The target is an RNA polymerase sigma-70 region 4 domain-containing protein from unclassified Caudoviricetes.

Target sequence: MTSQEKKQYLSQYLYICDEIEDLLHDLEEWYTIAGKVTASYSGTPGGGSSDKLNSVVAKILEIKDSCAERLERMEGLKHSIEQAVASVDEIELKRILRRRYIRGWNFQQIADSLNYSYRQVTRLHGIALRKVDENLLI

Starting minibinder sequence: MSRAEKLAEKIQKEIKDYGAENNIKKQMAIFKNIVQQNKVTEKEAKETIETLDKEYGYPKVVFKTVLLIEK

Predicted complex (target, then binder):
Amino acid sequence: MTSQEKKQYLSQYLYICDEIEDLLHDLEEWYTIAGKVTASYSGTPGGGSSDKLNSVVAKILEIKDSCAERLERMEGLKHSIEQAVASVDEIELKRILRRRYIRGWNFQQIADSLNYSYRQVTRLHGIALRKVDENLLI
Amino acid sequence: MSRAEKLAEKIQKEIKDYGAENNIKKQMAIFKNIVQQNKVTEKEAKETIETLDKEYGYPKVVFKTVLLIEK
Repeated sequence: MTSQEKKQYLSQYLYICDEIEDLLHDLEEWYTIAGKVTASYSGTPGGGSSDKLNSVVAKILEIKDSCAERLERMEGLKHSIEQAVASVDEIELKRILRRRYIRGWNFQQIADSLNYSYRQVTRLHGIALRKVDENLLI
Repeated sequence: MSRAEKLAEKIQKEIKDYGAENNIKKQMAIFKNIVQQNKVTEKEAKETIETLDKEYGYPKVVFKTVLLIEK
């Protein structure tokens, strides 16, 4: 089923963007933890605070490394998906594919933006998937 | 035109001038330099990121990473 496989591939970019968002949220939380540990350490002598600070710093570095790795994969996916969208000559089909798989809009949002019915968008989306050059998806 | 809209337009123009539309590292560097040069607050930077996504289609996660990695 090439259309289902094409949809799965084209969805990967938004999925990895969501993963990075989750990592950035985690990073913010760990920065808050680090700030509390640092403030506690300056007012409270003890080795326990030093061990906790080292653990917090290690976690922050781990999350930063994960972000960097995923950004690199995201760049490759975005490039591949933009080439696949460009393979479809019809402008209205390109617009549907970009809005769905790059902008992350649902079909109702796409329909509203183009002044189409929901059913027309789903129909054109199916046509657009069939026209995507599958040789650009590997 | 809001300051965030002016900053987003400036960043978008510089990305295009450098041919960096498909180069995340250059996009991050351009964003960082413009934010630093203009002494942009965190609130204004977040608004600029939203505008870059909404008006020009640049993914928010790229520029959010710049803001958070540097803490």

Every structure and binding verdict here comes from computed prediction, not measurement.

## Candidate 1: positions 28 and 71

The starting binder, our first template, receives p.Met28Leu and p.Lys71Leu. Its Met28, in helix 2, packs against target Leu71, and its terminal Lys71 rests on target Tyr31.

The variant's predicted binding falls far short of the template's. Neither leucine holds a steady contact. Binder Ile69 gains packing with target Cys67, but backbone hydrogen bonds to target Lys64 and Arg103 are lost. The damage cannot be assigned to either substitution alone.

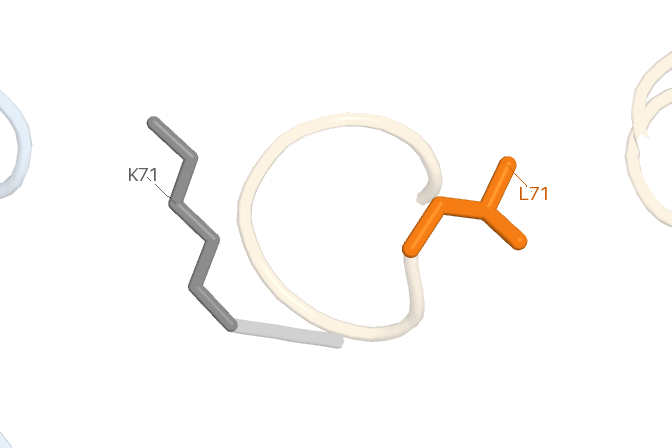
The p.Lys71Leu site, with the old binder overlaid on the new pose, old side chain gray and new orange; target residues, blue in close-ups, are too distant to appear. Throughout, dashed lines are the polar contacts of just the one model drawn; a bond that most other predictions lack is treated as absent in the text.

## Candidate 2: position 68

The substitution p.Leu68Trp alters helix 4, where the leucine packs against target Leu24 and Glu28 and makes a backbone hydrogen bond to target Tyr31.

The prediction flags a possible affinity loss. Tryptophan keeps those contacts and adds packing with Tyr31, while binder Val61 loses target Met74. The bulky ring may shift how the helix sits.

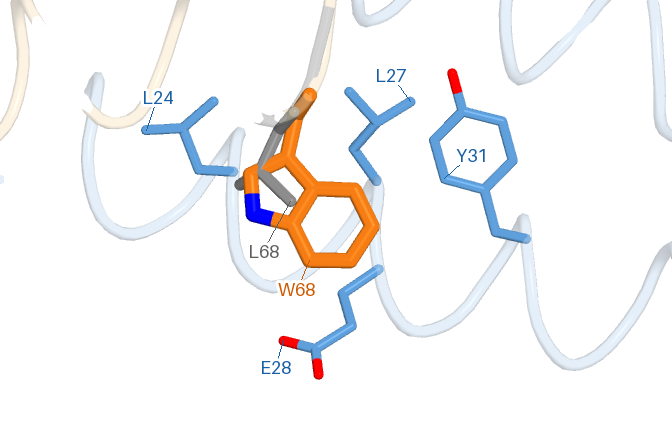
p.Leu68Trp beside target Leu24, Leu27, Glu28 and Tyr31.

## Candidate 3: positions 46 and 68

Here p.Lys46Glu accompanies p.Leu68Ile. Binder Lys46, in helix 3, has no steady partner; Leu68 meets target Leu24, Glu28 and Tyr31.

Computed scoring places the pair level with the template. Glu46 stays unengaged. Ile68 adds target Leu27 but loses the Tyr31 bond. Binder Lys71 gains a salt bridge to target Glu28, while the Met28 packing and Ile69 hydrogen bond disappear. Gains and losses plausibly cancel.

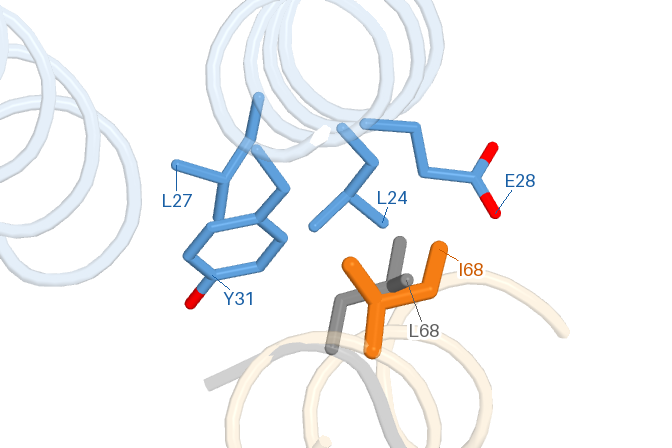
p.Leu68Ile beside target Leu24, Leu27, Glu28 and Tyr31.

## Candidate 4: positions 24 and 46

This candidate combines p.Ile24Val and p.Lys46Tyr. Binder Ile24, in helix 2, packs against target Met74 and Glu75, with a backbone hydrogen bond to the latter. Lys46 has no lasting contact.

The variant is predicted to outperform the template, and it becomes the new template. Val24 keeps both Glu75 interactions, Tyr46 only grazes target Glu28, and binder residues 24 and 61 both leave target Met74. These contacts do not explain the gain, and neither substitution can claim it alone.

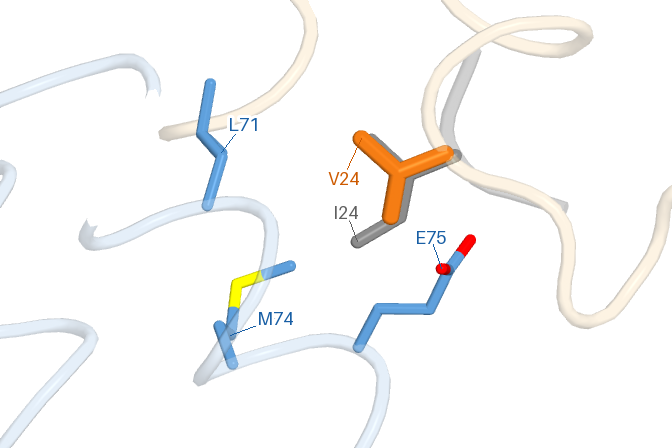
p.Ile24Val beside target Leu71, Met74 and Glu75.

## Candidate 5: position 69

In p.Ile69Phe, the outgoing helix 4 isoleucine packs against target Lys64 and makes a backbone hydrogen bond to it.

The prediction flags a possible affinity gain, and this candidate becomes the template. Phe69 gives up the bond but packs against target Leu27, Lys64 and Cys67. Binder Pro59 now meets target Met74, while Met28 leaves target Leu71. The ring probably helps by spanning a greasy patch that includes the hydrocarbon stem of the lysine.

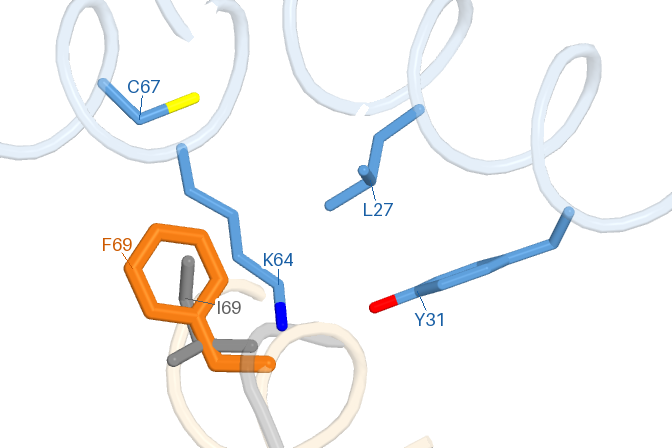
p.Ile69Phe beside target Leu27, Tyr31, Lys64 and Cys67.

## Candidate 6: positions 24 and 71

Next come p.Val24Arg and p.Lys71Ile. Binder Val24 packs and hydrogen-bonds with target Glu75, and Lys71 lies against target Tyr31.

Computed scoring puts this pair below the template. Arg24 keeps the valine's contacts, reaches target Leu71, and forms salt bridges with target Glu72 and Glu75. Ile71 retains Tyr31, but binder Pro59 loses target Met74. Exposed salt bridges often barely repay the cost of shedding water, though either substitution could be responsible.

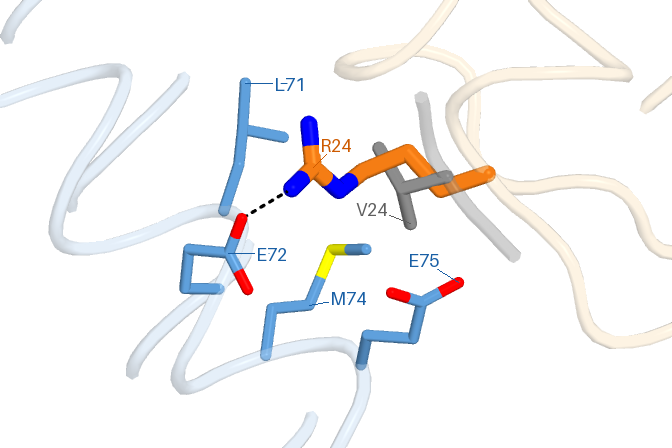
p.Val24Arg beside target Leu71, Glu72, Met74 and Glu75.

## Candidate 7: positions 68 and 69

The substitutions p.Leu68Tyr and p.Phe69Gln alter neighbors in helix 4. Leu68 contacts target Leu24, Glu28 and Tyr31, while Phe69 covers target Leu27, Lys64 and Cys67.

The variant's modelled binding underperforms the template's. Tyr68 preserves the leucine's contacts, but Gln69 merely brushes target Tyr31 and Lys64. Lost nonpolar packing may contribute, as may bulk at 68, where tryptophan also fares poorly.

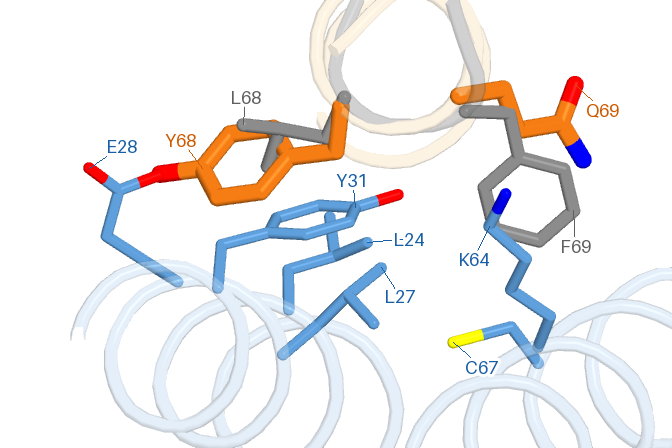
p.Leu68Tyr and p.Phe69Gln beside target Leu24, Leu27, Glu28, Tyr31, Lys64 and Cys67.

## Candidate 8: position 69

With p.Phe69Leu, an aliphatic side chain replaces the ring lying against target Leu27, Lys64 and Cys67.

A possible affinity loss is predicted. Leu69 reaches only target Lys64. Binder Asp53 gains a salt bridge to target Arg103, but Lys54 loses its bond there and Pro59 leaves target Met74. Like isoleucine, leucine seems to cover this patch less well, so hydrophobicity alone is apparently insufficient.

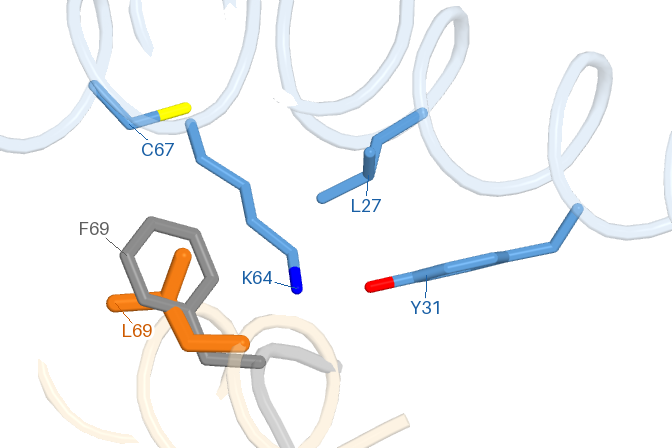
p.Phe69Leu beside target Leu27, Tyr31, Lys64 and Cys67.

## Candidate 9: position 59

The substitution p.Pro59Tyr falls in the loop before helix 4, where the proline packs against target Met74.

Computed scoring ranks it far below the template. Tyr59 packs against target Tyr13 and Cys17 instead, and binder Asp53 and Lys54 both lose their backbone hydrogen bonds to target Arg103. Proline restricts backbone rotation, so it may hold the loop in a shape that presents those bonds.

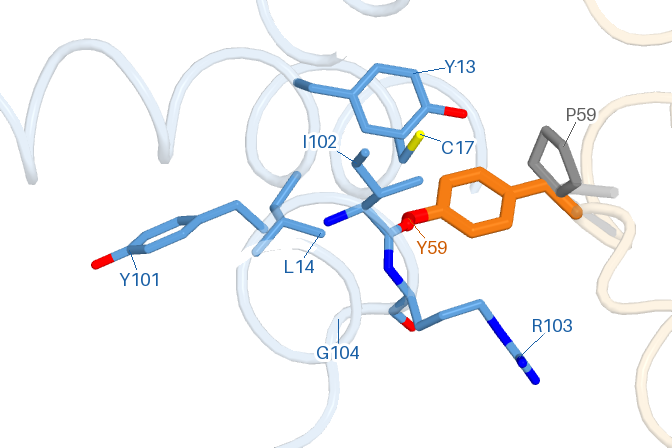
p.Pro59Tyr with nearby target residues, including Tyr13, Cys17 and Arg103.

## Candidate 10: position 53

The substitution p.Asp53Glu lengthens an acidic helix 3 residue that makes a backbone hydrogen bond to target Arg103.

The variant's predicted binding parallels the template's, which stays in place. Glu53 makes the same bond. A main-chain interaction presumably cares little about an extra methylene in the side chain.

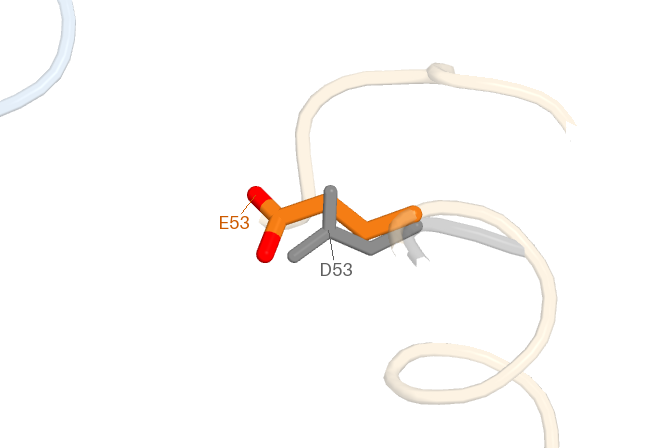
p.Asp53Glu, with no target residue near enough to be drawn.

## Candidate 11: positions 69 and 71

This candidate carries p.Phe69Ser and p.Lys71Met. Phe69 covers target Leu27, Lys64 and Cys67, and binder Lys71 touches target Tyr31.

The prediction suggests little change in affinity. Ser69 makes a backbone hydrogen bond to target Lys64, and Met71 has no steady partner. Binder Met28 regains target Leu71, and an Asp53 salt bridge replaces the Lys54 bond at target Arg103. Similar shifts accompany Leu69, so they hardly explain the tie. The ring appears helpful but dispensable in this combination.

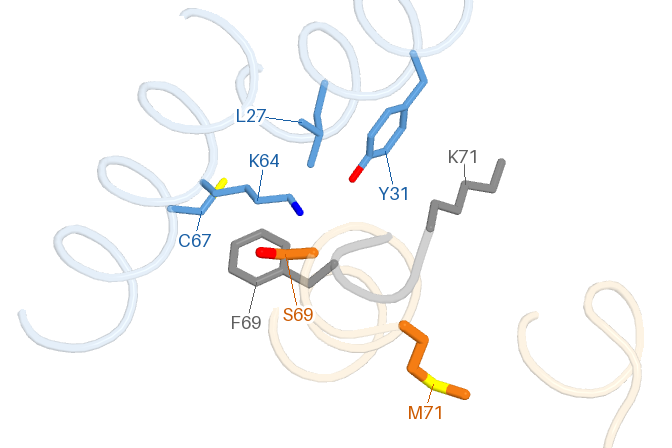
p.Phe69Ser and p.Lys71Met beside target Leu27, Tyr31, Lys64 and Cys67.

## Candidate 12: position 59

In p.Pro59Ala, a methyl side chain replaces the loop proline that rests on target Met74.

Computed scoring places it far beneath the template. Ala59 makes no steady contact. Binder Tyr58 now meets target Leu14 and Cys17, and binder Glu21 bonds to target Lys78, but both backbone bonds to target Arg103 vanish again. Small and large replacements behave alike, which points to loop geometry more than side-chain size.

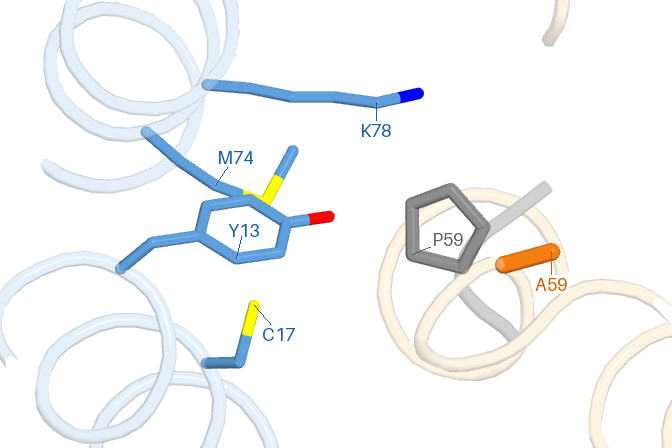
p.Pro59Ala with target Tyr13, Cys17, Met74 and Lys78.

## Candidate 13: positions 2 and 71

The substitutions p.Ser2Thr and p.Lys71Gln sit at opposite ends of the binder. Ser2 has no steady contact, while Lys71 leans on target Tyr31.

The variant's expected binding matches the template's, and neither substitution is kept. Thr2 remains unengaged, and Gln71 still packs against Tyr31, suggesting that this contact needs no positive charge.

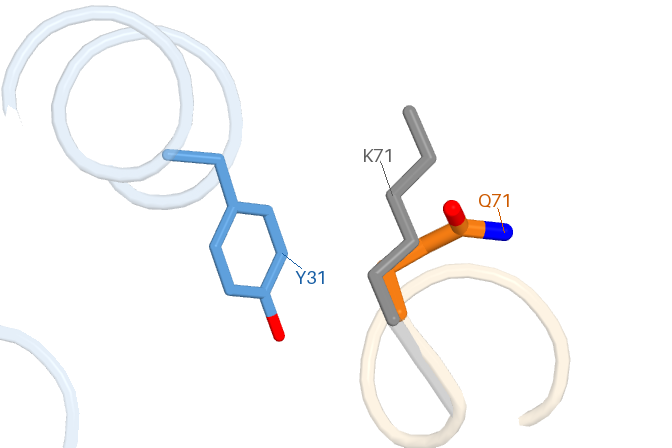
p.Lys71Gln beside target Tyr31.

## Candidate 14: position 65

The substitution p.Thr65Ser removes a methyl group from a helix 4 residue that packs against target Leu71.

The prediction flags a probably neutral change in affinity. Ser65 only skims target Ile20, Leu24 and Leu71, while binder Met28 returns to that last leucine. Either the methyl contributes little or the methionine compensates.

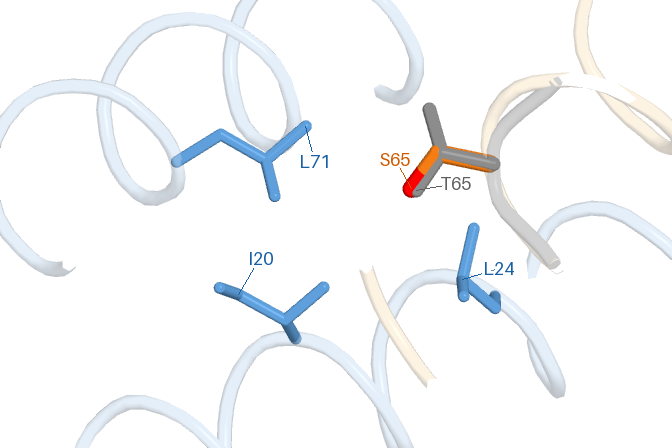
p.Thr65Ser beside target Ile20, Leu24 and Leu71.

## Candidate 15: position 25

In p.Lys25Pro, the outgoing helix 2 lysine makes only glancing contact with target Glu72.

Computed scoring sets it level with the template, which is retained. Pro25 lightly touches target Glu75. Proline often disrupts helices, but its position near the start of this one may make it tolerable.

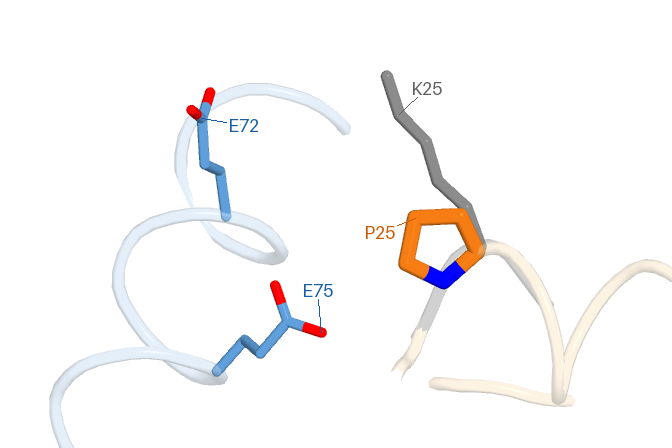
p.Lys25Pro beside target Glu72 and Glu75.

## Candidate 16: positions 65 and 69

Here p.Thr65Met joins p.Phe69Tyr. Thr65 contacts target Leu71, and Phe69 contacts target Leu27, Lys64 and Cys67.

The variant's predicted binding trails the template's. Met65 extends to target Leu24 and Cys67 while keeping Leu71. Tyr69 bonds to target Lys64 and packs against it and target Ala68, but leaves Leu27 and Cys67. Binder Pro59 loses target Met74. The two enlarged side chains may compete for space.

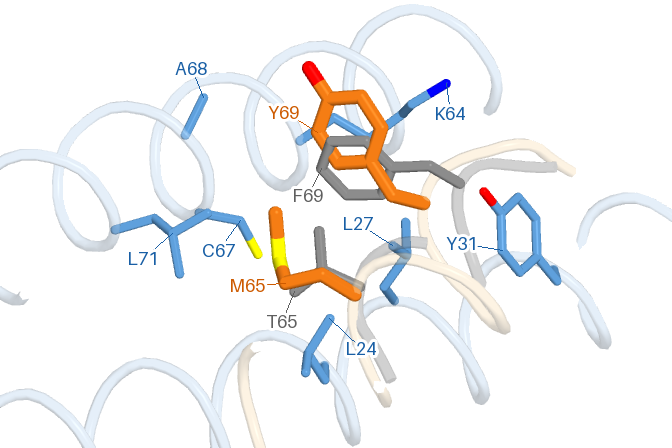
p.Thr65Met and p.Phe69Tyr with target residues including Leu24, Leu27, Lys64, Cys67, Ala68 and Leu71.

## Candidate 17: positions 57 and 59

Both p.Gly57Gln and p.Pro59Glu alter the loop before helix 4. Gly57 grazes target Lys78 and Arg103, and Pro59 sits against target Met74.

The prediction flags a possible drop in affinity. Gln57 packs against Arg103, while Glu59 hydrogen-bonds to target Tyr13 and touches target Cys17. Once more, the backbone bonds from binder Asp53 and Lys54 disappear. This fits a structural role for proline, although losing glycine may also matter.

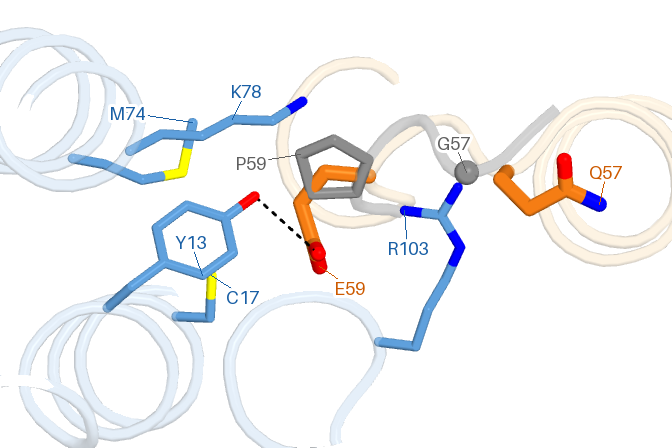
p.Gly57Gln and p.Pro59Glu with target Tyr13, Cys17, Met74, Lys78 and Arg103.

## Candidate 18: positions 54 and 69

This candidate pairs p.Lys54Ile with p.Phe69Tyr. Binder Lys54, in helix 3, makes a backbone hydrogen bond to target Arg103, and Phe69 spans target Leu27, Lys64 and Cys67.

Computed scoring places the pair below the template. Ile54 scarcely reaches Arg103. Tyr69 hydrogen-bonds to the backbone of target Lys64 and Ala68 and packs against Lys64 and Cys67, but again misses Leu27. Its hydroxyl may draw the ring away, though tyrosine is never tested alone.

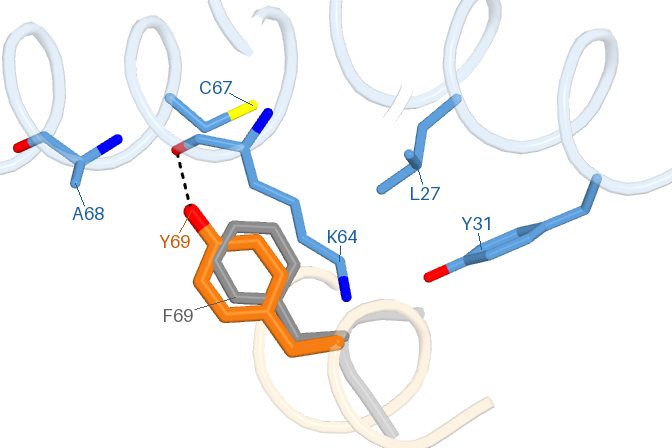
p.Phe69Tyr beside target Leu27, Tyr31, Lys64, Cys67 and Ala68.

## What the predictions favor

The best design is candidate 5, carrying p.Ile24Val, p.Lys46Tyr and p.Ile69Phe. It has a confidently modelled interface and is predicted to bind better than the starting binder.

Final sequence: MSRAEKLAEKIQKEIKDYGAENNVKKQMAIFKNIVQQNKVTEKEAYETIETLDKEYGYPKVVFKTVLLFEK

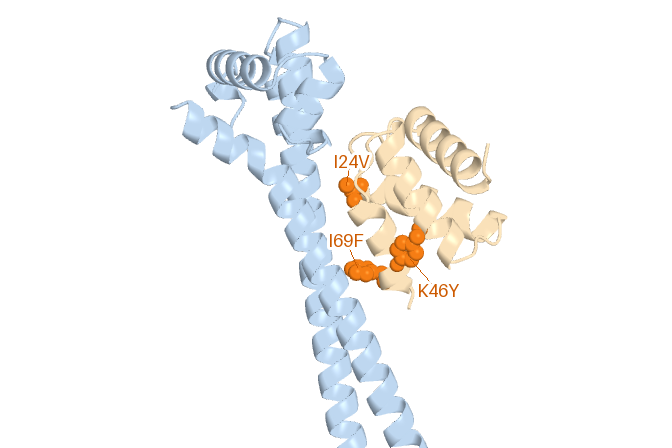
The final complex, with the target pale blue, the binder pale orange and the substituted side chains as orange spheres.

Binder helix 4 carries most of the interface. Its Val61 packs against target Ile20 and Glu21, and its Lys64 forms a salt bridge with that glutamate; neither is varied here. The predictions favor a small residue at binder position 65, leucine or possibly isoleucine at 68, and phenylalanine at 69 over target Leu27, Lys64 and Cys67. Serine at 69 keeps pace only in a paired substitution.

The clearest preference is for binder Pro59: every replacement lowers predicted binding and removes the backbone bonds from binder positions 53 and 54 to target Arg103. Position 53 accepts either acidic residue. Binder Val24, against target Glu75, and Tyr46 are favored as a pair, while positions 2 and 25 tolerate the changes tried and 71 accepts glutamine.

The predictions argue against losing the loop proline, placing large aromatics at 68, using leucine or probably tyrosine at 69, and combining leucines at 28 and 71. Additional contacts alone do not reliably improve predicted binding.